# Changing a nanobody against a HicB family protein

The surface that this nanobody covered on its target, a HicB family protein, was made up of β-strands, adjoining loops and one face of a helix. It presented backbone groups free to form hydrogen bonds, alongside aliphatic, aromatic and acidic side chains.

Target sequence: MIEYKGYIGKIEYDPEAKILHGDVINTRDVITFQGTSVAEIEKAFIDSVDDYINWCREENIEPEKPYSGKFNIRISPELHKKIAINAKSLNLSLNTFVEKALQHELASTGI

Starting nanobody: EVQLVESGGGVVQPGGSLRLSCAASGFSLAGTPVYWYRQAAGIERELIASINSPGRKHYVKSVKGRFTISRDNSENTMYLQMNSLRAEDTGLYYCATGPYMSGHEARPKHWGQGTLVTVSS

Co-folded model of the target and the binder:
């Protein structure tokens, strides 16, 4: 994946269209880019992000701040101890353990 | 060089149907937002239908339930199926594409030349 101004681009090859294409994965707004070479698609990513930001400002819209994946939480000291111990016993970082737990919770709500 | 070429416009009676096509060259429609716009005489172009990059479709109220936007990535072509046509649907129809979209707001980068649809008895 590639990064520019906090926007993270994911690139894929489309064999039917015979082209590299990509989209920003950490915004709700749609930002896409494409190219036929590594150099071309990397430039297209930068250009699409800059054009998106300029378009938003021309429309008096605040460009969406991309999701960084970083946020702070506050949990009980007892829960903190339990997850730290369990993550270590599973040979996982605390971050990895918590991320898996969040993914599980999202799947269990179904919505 | 990017080109979008519309076809399928014509004269049709009220209640009739038309299918517009837009063939793209020099640019892939795969994974890119695609749009249909309509321009009646003396009025600015209006966005009437779109597909965003995840594949979600959106329609303005005046065409919802009557028009269907679609895309065939293997043919690099987008379509507008227009059913239950009305006199107010008369106008130039443009296909367009561009790299970004915020909500249902678009700024197309590439435009077709337009195809005329006339709905009259």
């Amino acid at each position: 994946m590639i990064e520019y101004k906090g926007y993270i681009g994911k690139i894929e090859y489309d064999p039917e269209a015979k082209i590299l294409h990509g989209d920003v994965i950490n915004t709700r707004d749609v930002i896409t880019f494409q190219g036929t070479s590594v150099a071309e698609i990397e430039k297209a990513f930068i250009d699409s992000v800059d054009d998106y930001i300029n378009w938003c400002r021309e429309e008096n819209i605040e460009p969406e701040k991309p999701y960084s994946g970083k946020f702070n939480i506050r949990i009980s000291p007892e829960l903190h101890k339990k997850i730290a111990i369990n993550a270590k016993s599973l040979n996982l970082s605390l971050n990895t353990f918590v991320e898996k737990a969040l993914q599980h919770e999202l799947a269990s709500t179904g919505i | 060089e990017v080109q979008l070429v519309e076809s399928g416009g014509g004269v049709v009676q009220p209640g009739g149907s038309l299918r517009l096509s837009c063939a793209a060259s020099g640019f892939s429609l795969a994974g890119t937002p695609v749009y249909w716009y309509r321009q009646a005489a003396g009025i600015e172009r209006e966005l009437i239908a779109s597909i965003n990059s995840p594949g979600r479709k959106h329609y303005v109220k005046s065409v919802k339930g009557r028009f269907t936007i679609s895309r065939d990535n293997s043919e690099n072509t987008m379509y507008l199926q227009m059913n239950s046509l009305r006199a107010e649907d008369t106008g130039l129809y443009y296909c367009a594409t561009g790299p970004y979209m915020s909500g249902h707001e678009a700024r197309p980068k590439h435009w077709g030349q337009g195809t005329l649809v006339t709905v009259s008895s």

Every structure and outcome described here was computed, and none was measured. Residues are numbered sequentially along each chain, without an antibody numbering scheme. Each variant was made from the template, meaning the best design so far, and compared with it.

(1) The model suggested that M101S with R107S hindered recognition of the target. In the binder's CDR3 loop, Met101 had made a backbone hydrogen bond with target Val30, while Arg107 had rested on target Trp55 and formed a salt bridge with Glu58. Serine has neither the reach nor the charge of arginine, but the variant could not be placed reliably, and the effects of the two changes could not be separated. Neither was kept.

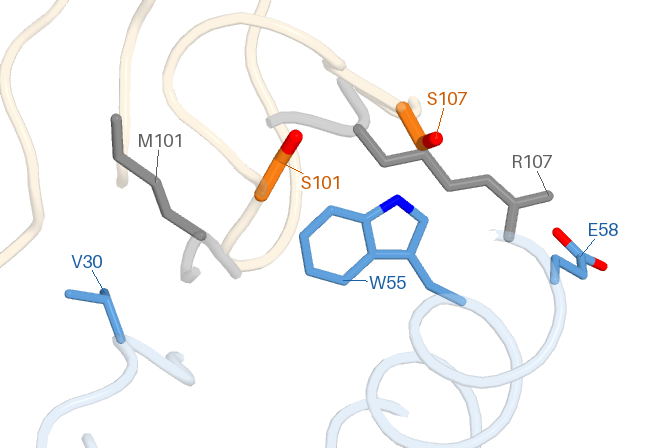
M101S and R107S laid onto the template's pose, with old side chains gray, new ones orange, and target Val30, Trp55 and Glu58 blue. Only one of the repeated predictions is pictured each time, with dashes for its possible hydrogen bonds; a bond that most other predictions lack is treated as absent in the text.

(2) In the model, M101V appeared to leave the nanobody worse at binding. No dependable pose emerged to show whether the backbone bond to target Val30 survived. Valine branches close to the main chain and may have constrained this stretch of CDR3. Methionine stayed.

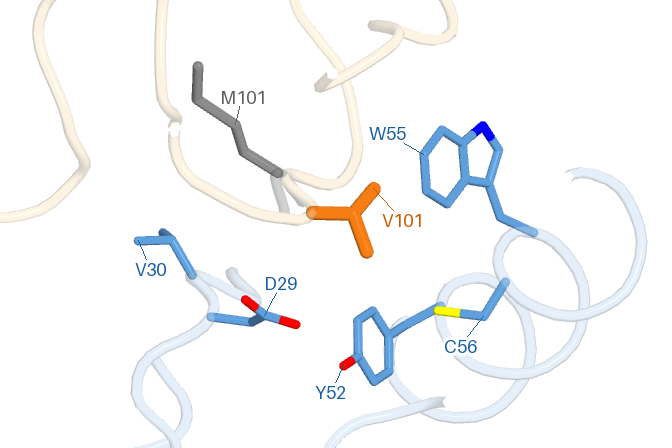
M101V beside target Asp29, Val30, Tyr52 and Trp55.

(3) Following S53D, the nanobody was predicted to bind more weakly. Its Ser53, in CDR2, had only grazed target Val30 and Thr32, and the variant's placement was uncertain. A carboxylate may have been unwelcome so near target Asp29, and the change was dropped.

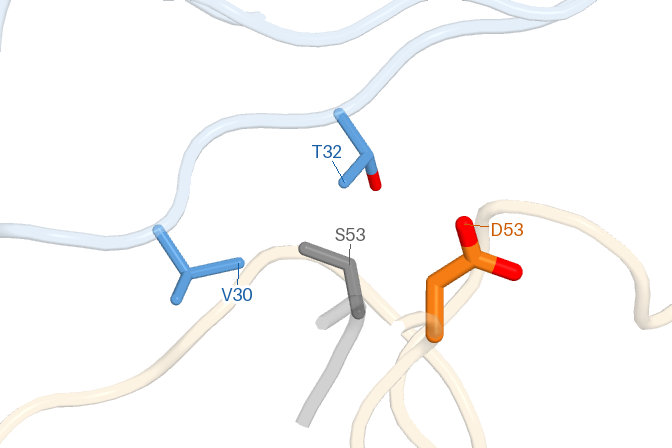
S53D laid onto the template's pose near target Val30 and Thr32.

(4) Next to the template, the P99A variant was predicted to bind worse. The backbone of Pro99, in CDR3, had hydrogen-bonded to Thr32 on a target strand. The variant had no reliable pose, although alanine could in principle accept the same bonds, so the proline ring may have held the loop in shape for pairing. Proline was retained.

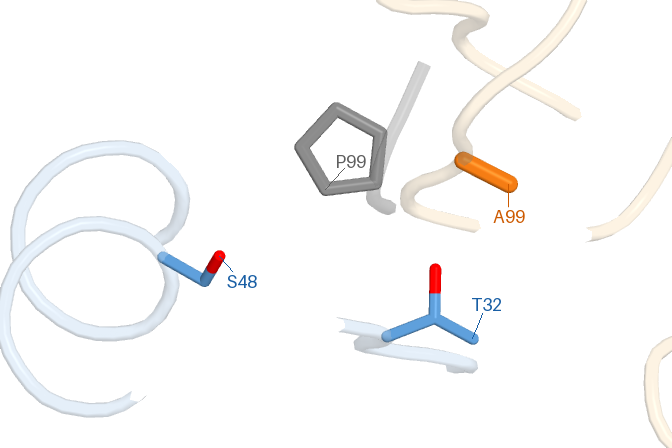
P99A with target Thr32 and Ser48.

(5) Compared with the template, N52R produced tighter predicted binding. In the binder's CDR2, Asn52 had scarcely reached target Val30, whereas arginine packed against it. The longer side chain probably helped by covering the valine with its methylene groups. This variant became the template.

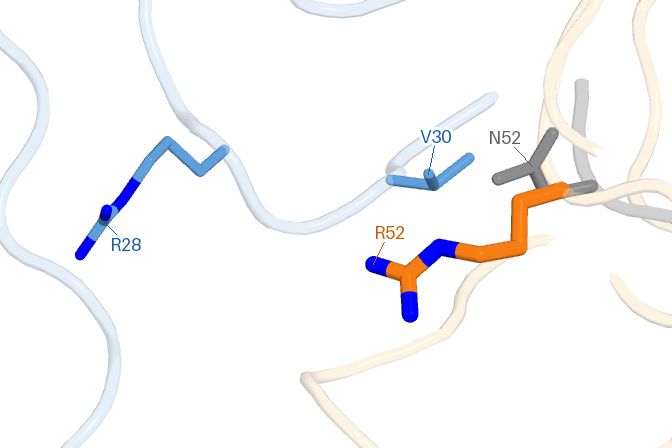
N52R with target Arg28 and Val30.

(6) The model suggested that Y100R with A106V greatly hindered recognition. In CDR3, Tyr100 had nestled among target Ile31, Asp51, Tyr52 and Trp55, while the binder's Ala106 had merely brushed that tryptophan. Lost aromatic packing was a plausible cause, but the pose was unresolved and the valine could also have contributed. Both changes were discarded.

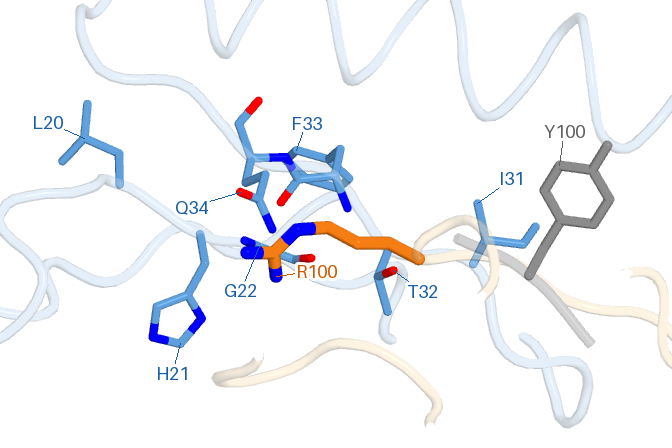
Y100R laid onto the template's pose near target His21, Ile31, Thr32 and Phe33.

(7) In the model, S28I with G31H appeared to leave the nanobody better at binding. In CDR1, Ile28 kept the serine's contact with target Ile19 and its backbone hydrogen bond to Gln34, and also reached target Ala17. The binder's Gly31 had hardly met target Thr32, but histidine packed against target Asp14 and His21 and hydrogen-bonded to both. The added nonpolar surface, the new polar bonds or both could have accounted for the gain, and the pair was carried forward.

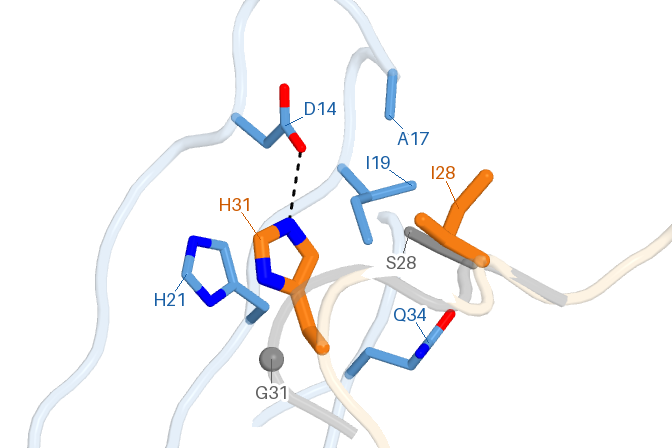
S28I and G31H with target Asp14, Ala17, Ile19, His21 and Gln34.

(8) Following M101S alone, the nanobody was expected to bind about as strongly as before. Serine preserved the backbone bond with target Val30, although the binder's Arg52 lost its packing on that valine and a hydrogen bond it had by then formed to the backbone of target Arg28. The methionine side chain thus seemed dispensable, which cast suspicion on R107S in the first variant, albeit on a different template. M101S was not adopted.

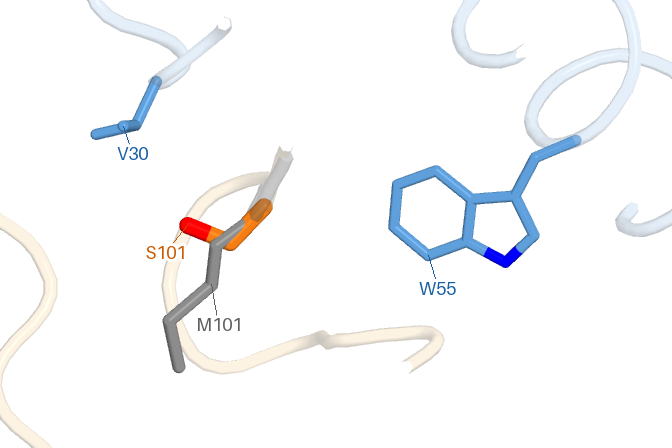
M101S with target Val30 and Trp55.

(9) Next to the template, the Y100E variant was predicted to bind far worse. Glutamate gave up the tyrosine's contacts with target Ile31, Asp51, Tyr52 and Trp55 and lay against Val30. The binder's Arg52 lost its contacts, and its Pro99 lost backbone pairing with target Thr32. New contacts from binder Thr32 to target Thr32 and from binder Met101 to target Trp55 did not compensate. A charged group apparently could not replace the ring in this largely hydrophobic site, so tyrosine stayed.

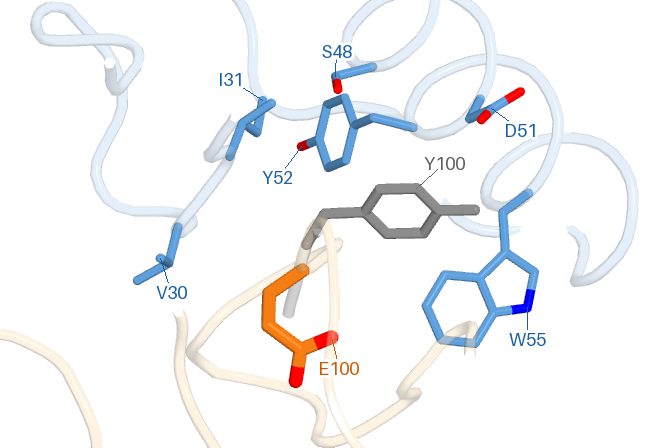
Y100E with target Val30, Ile31, Asp51, Tyr52 and Trp55.

(10) Compared with the template, Y100D produced much looser predicted binding. Aspartate also abandoned the tyrosine's site, packing against target Val30 and pairing with its backbone. The binder's His104 reached target Ile61, but its Arg52 contacts and Pro99 pairing were again lost. This suggested that the tyrosine helped to position the surrounding interface as well as filling its own site. The change was rejected.

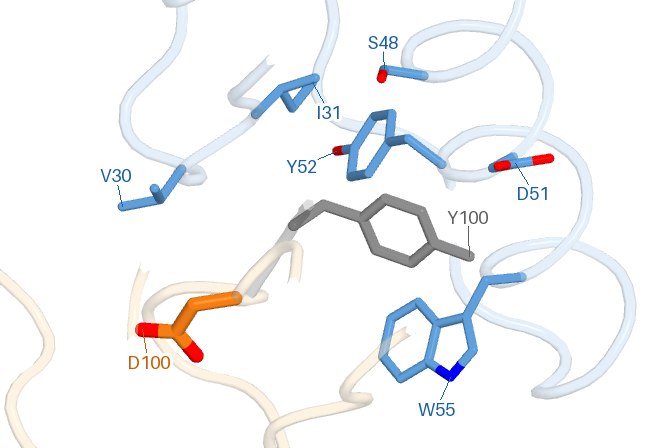
Y100D with target Val30, Ile31, Asp51, Tyr52 and Trp55.

(11) The model suggested that I28H with A106Y hindered recognition. In CDR1, histidine retained the isoleucine's contacts with target Ala17, Ile19 and Gln34. In CDR3, Tyr106 found no stable partner where alanine had brushed target Trp55, and the binder's Ser102 lost its hydrogen bond to target Asp29. The bulky tyrosine may have disturbed the loop, or histidine may have suited the nonpolar patch less well. Neither was retained.

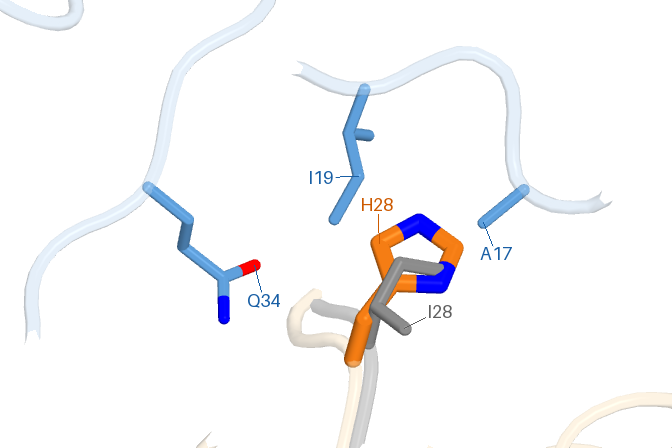
I28H with target Ala17, Ile19 and Gln34.

(12) In the model, H31L appeared to leave the nanobody a poorer binder. Leucine still touched target His21, but the packing against Asp14 and the hydrogen bonds to both residues disappeared. A new bond between binder Thr32 and target Thr32 did not make up the difference. This CDR1 position seemed to need polar atoms as well as bulk, and histidine remained.

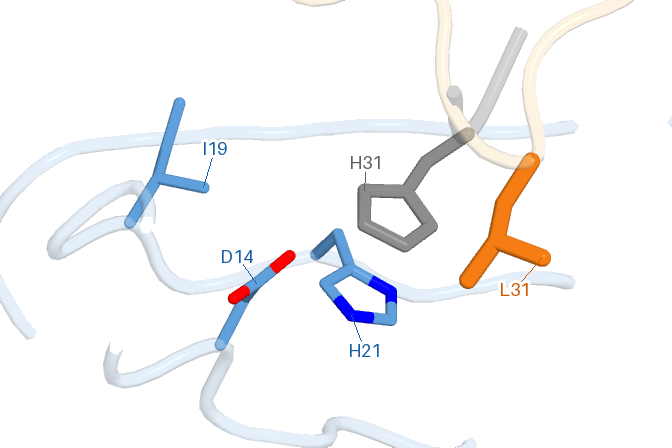
H31L with target Asp14, Ile19 and His21.

(13) Following G103I, the nanobody was predicted to bind more weakly. This CDR3 glycine had only skimmed target Asp29, whereas isoleucine made a backbone hydrogen bond to it and packed against target Arg28. However, the binder's neighbouring Ser102 lost its own bond to Asp29. That loss, or reduced backbone freedom, may have outweighed the new contacts. Glycine was kept.

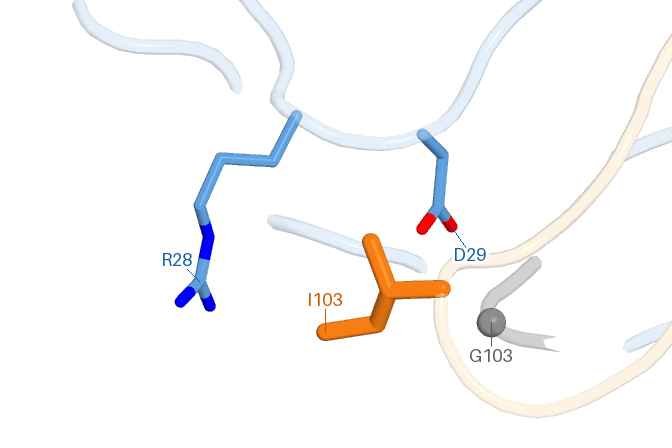
G103I with target Arg28 and Asp29.

(14) Next to the template, the R107L variant was computed to bind worse. Leucine preserved the packing of this CDR3 position against target Trp55, but could not form the salt bridges that arginine made in this template with target Glu58 and Glu59. The positive charge therefore seemed to matter beside this acidic part of the target, and arginine stayed.

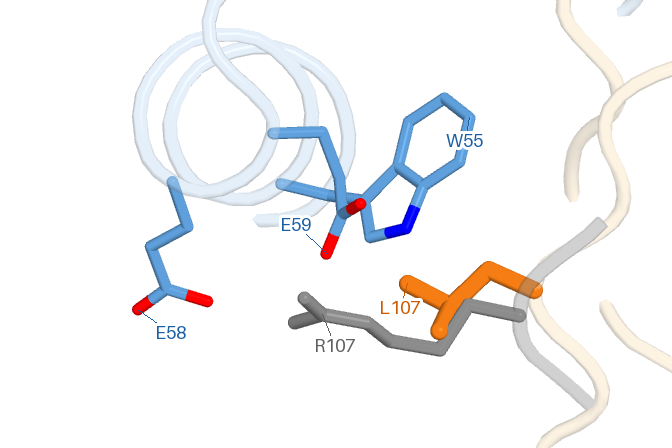
R107L with target Trp55, Glu58 and Glu59.

(15) Compared with the template, E105Y produced roughly equivalent predicted binding. In CDR3, Glu105 had leaned on target Trp55, and tyrosine did likewise while also reaching target Ile61. Exchanging an acid for a ring brought no evident benefit despite the extra contact, so the template was unchanged.

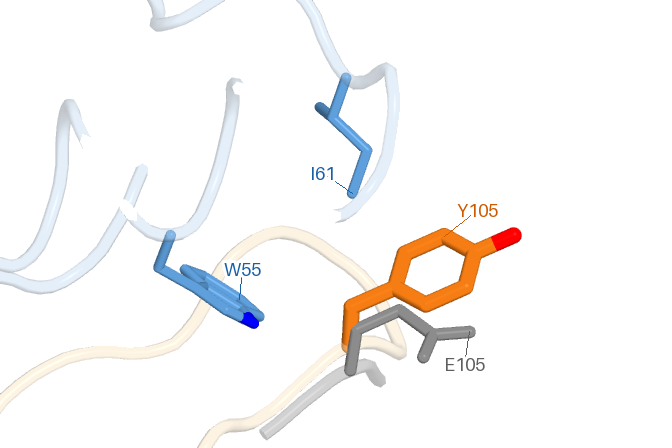
E105Y with target Trp55 and Ile61.

(16) The model suggested that A106G enhanced recognition. Alanine and glycine each made only glancing contact with target Trp55, so the contacts did not explain the result. Glycine may have allowed CDR3 a more comfortable backbone conformation. This variant became the template.

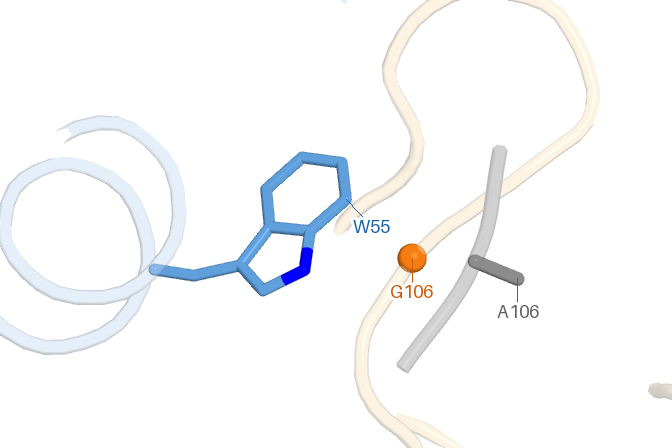
A106G beside target Trp55.

(17) In the model, F27E appeared to leave the nanobody far worse at binding. Its Phe27, in CDR1, had lain against target Gln34, and the variant could not be positioned with confidence. An aromatic residue here often supports the fold of CDR1, so a charge may have unsettled the loop as well as removing a contact. Phenylalanine was retained.

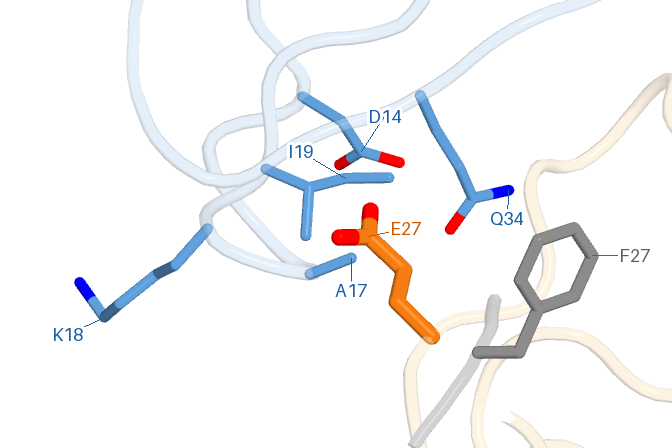
F27E laid onto the template's pose near target Ala17, Ile19 and Gln34.

(18) Following S53R, the nanobody was predicted to bind about as strongly as before. Its Ser53 had no persistent target contact in this template, whereas arginine packed against target Val30. That contact may have been too modest to repay the ordering of a flexible side chain. The position tolerated arginine better than it had aspartate, but serine stayed.

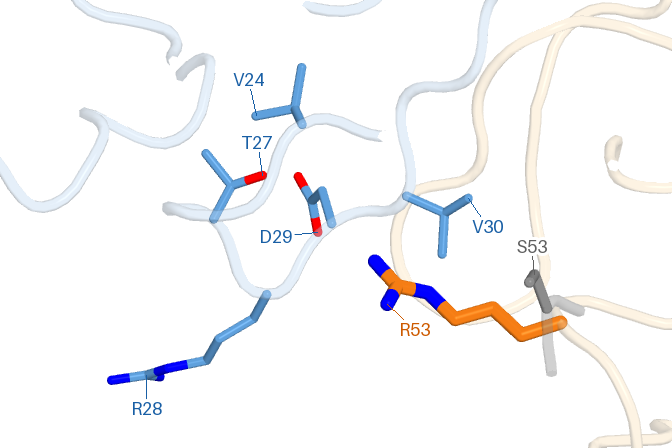
S53R with target Arg28, Asp29 and Val30.

(19) Next to the template, the P99I variant was predicted to bind far worse. Isoleucine lost the proline's backbone bonds to target Thr32 and lay against target Asp51, Tyr52 and Trp55, where the binder's Tyr100 had packed. That tyrosine left target Ile31 to pack and pair with Val30, and the binder's Arg52 lost its contacts, although its Thr32 gained a bond to target Thr32. CDR3 seemed to have slipped along the strand, again suggesting that proline set the loop's shape. The change was dropped.

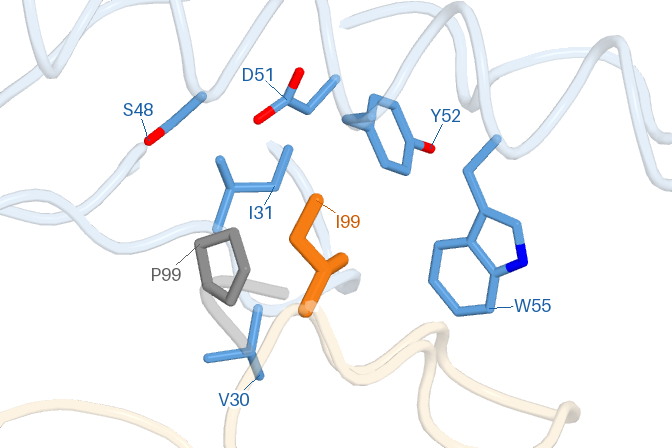
P99I, with the old binder laid onto the new pose, near target Val30, Ile31, Asp51, Tyr52 and Trp55.

The best design overall was variant 16, which carried S28I, G31H, N52R and A106G. It was predicted to bind far better than the starting nanobody, and its interface was modelled with confidence.

Final nanobody: EVQLVESGGGVVQPGGSLRLSCAASGFILAHTPVYWYRQAAGIERELIASIRSPGRKHYVKSVKGRFTISRDNSENTMYLQMNSLRAEDTGLYYCATGPYMSGHEGRPKHWGQGTLVTVSS

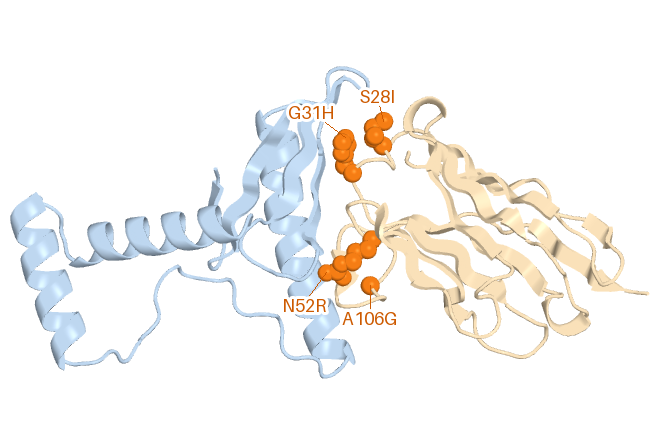
The final complex, with the target pale blue, the binder pale orange and the side chains that differ from the start as orange spheres.

The predictions favoured a binder whose CDR3 paired with the target's strand and covered the adjacent helix. This called for proline at binder position 99, opposite target Thr32, and tyrosine at 100, against target Ile31, Asp51, Tyr52 and Trp55. Binder position 101 bonded to target Val30 through its backbone and accepted methionine or serine. The binder's Ser102 hydrogen-bonded to target Asp29, while its Arg107 supplied both packing against target Trp55 and a positive charge for Glu58. Glycine was preferred at binder positions 103 and 106.

In the binder's other loops, the predictions favoured aromatic Phe27 against target Gln34, hydrogen-bonding His31 against target Asp14 and His21, and the long Arg52 over target Val30. The binder's Ile28 suited target Ala17 and Ile19, although it was never tested alone. The changes to avoid in the binder were acids at 27, 53 or 100, replacement of Pro99, β-branched residues at 101 or 103, and leucine in place of the polar side chains at 31 or 107. Added contacts were not enough in themselves, especially when they displaced existing hydrogen bonds.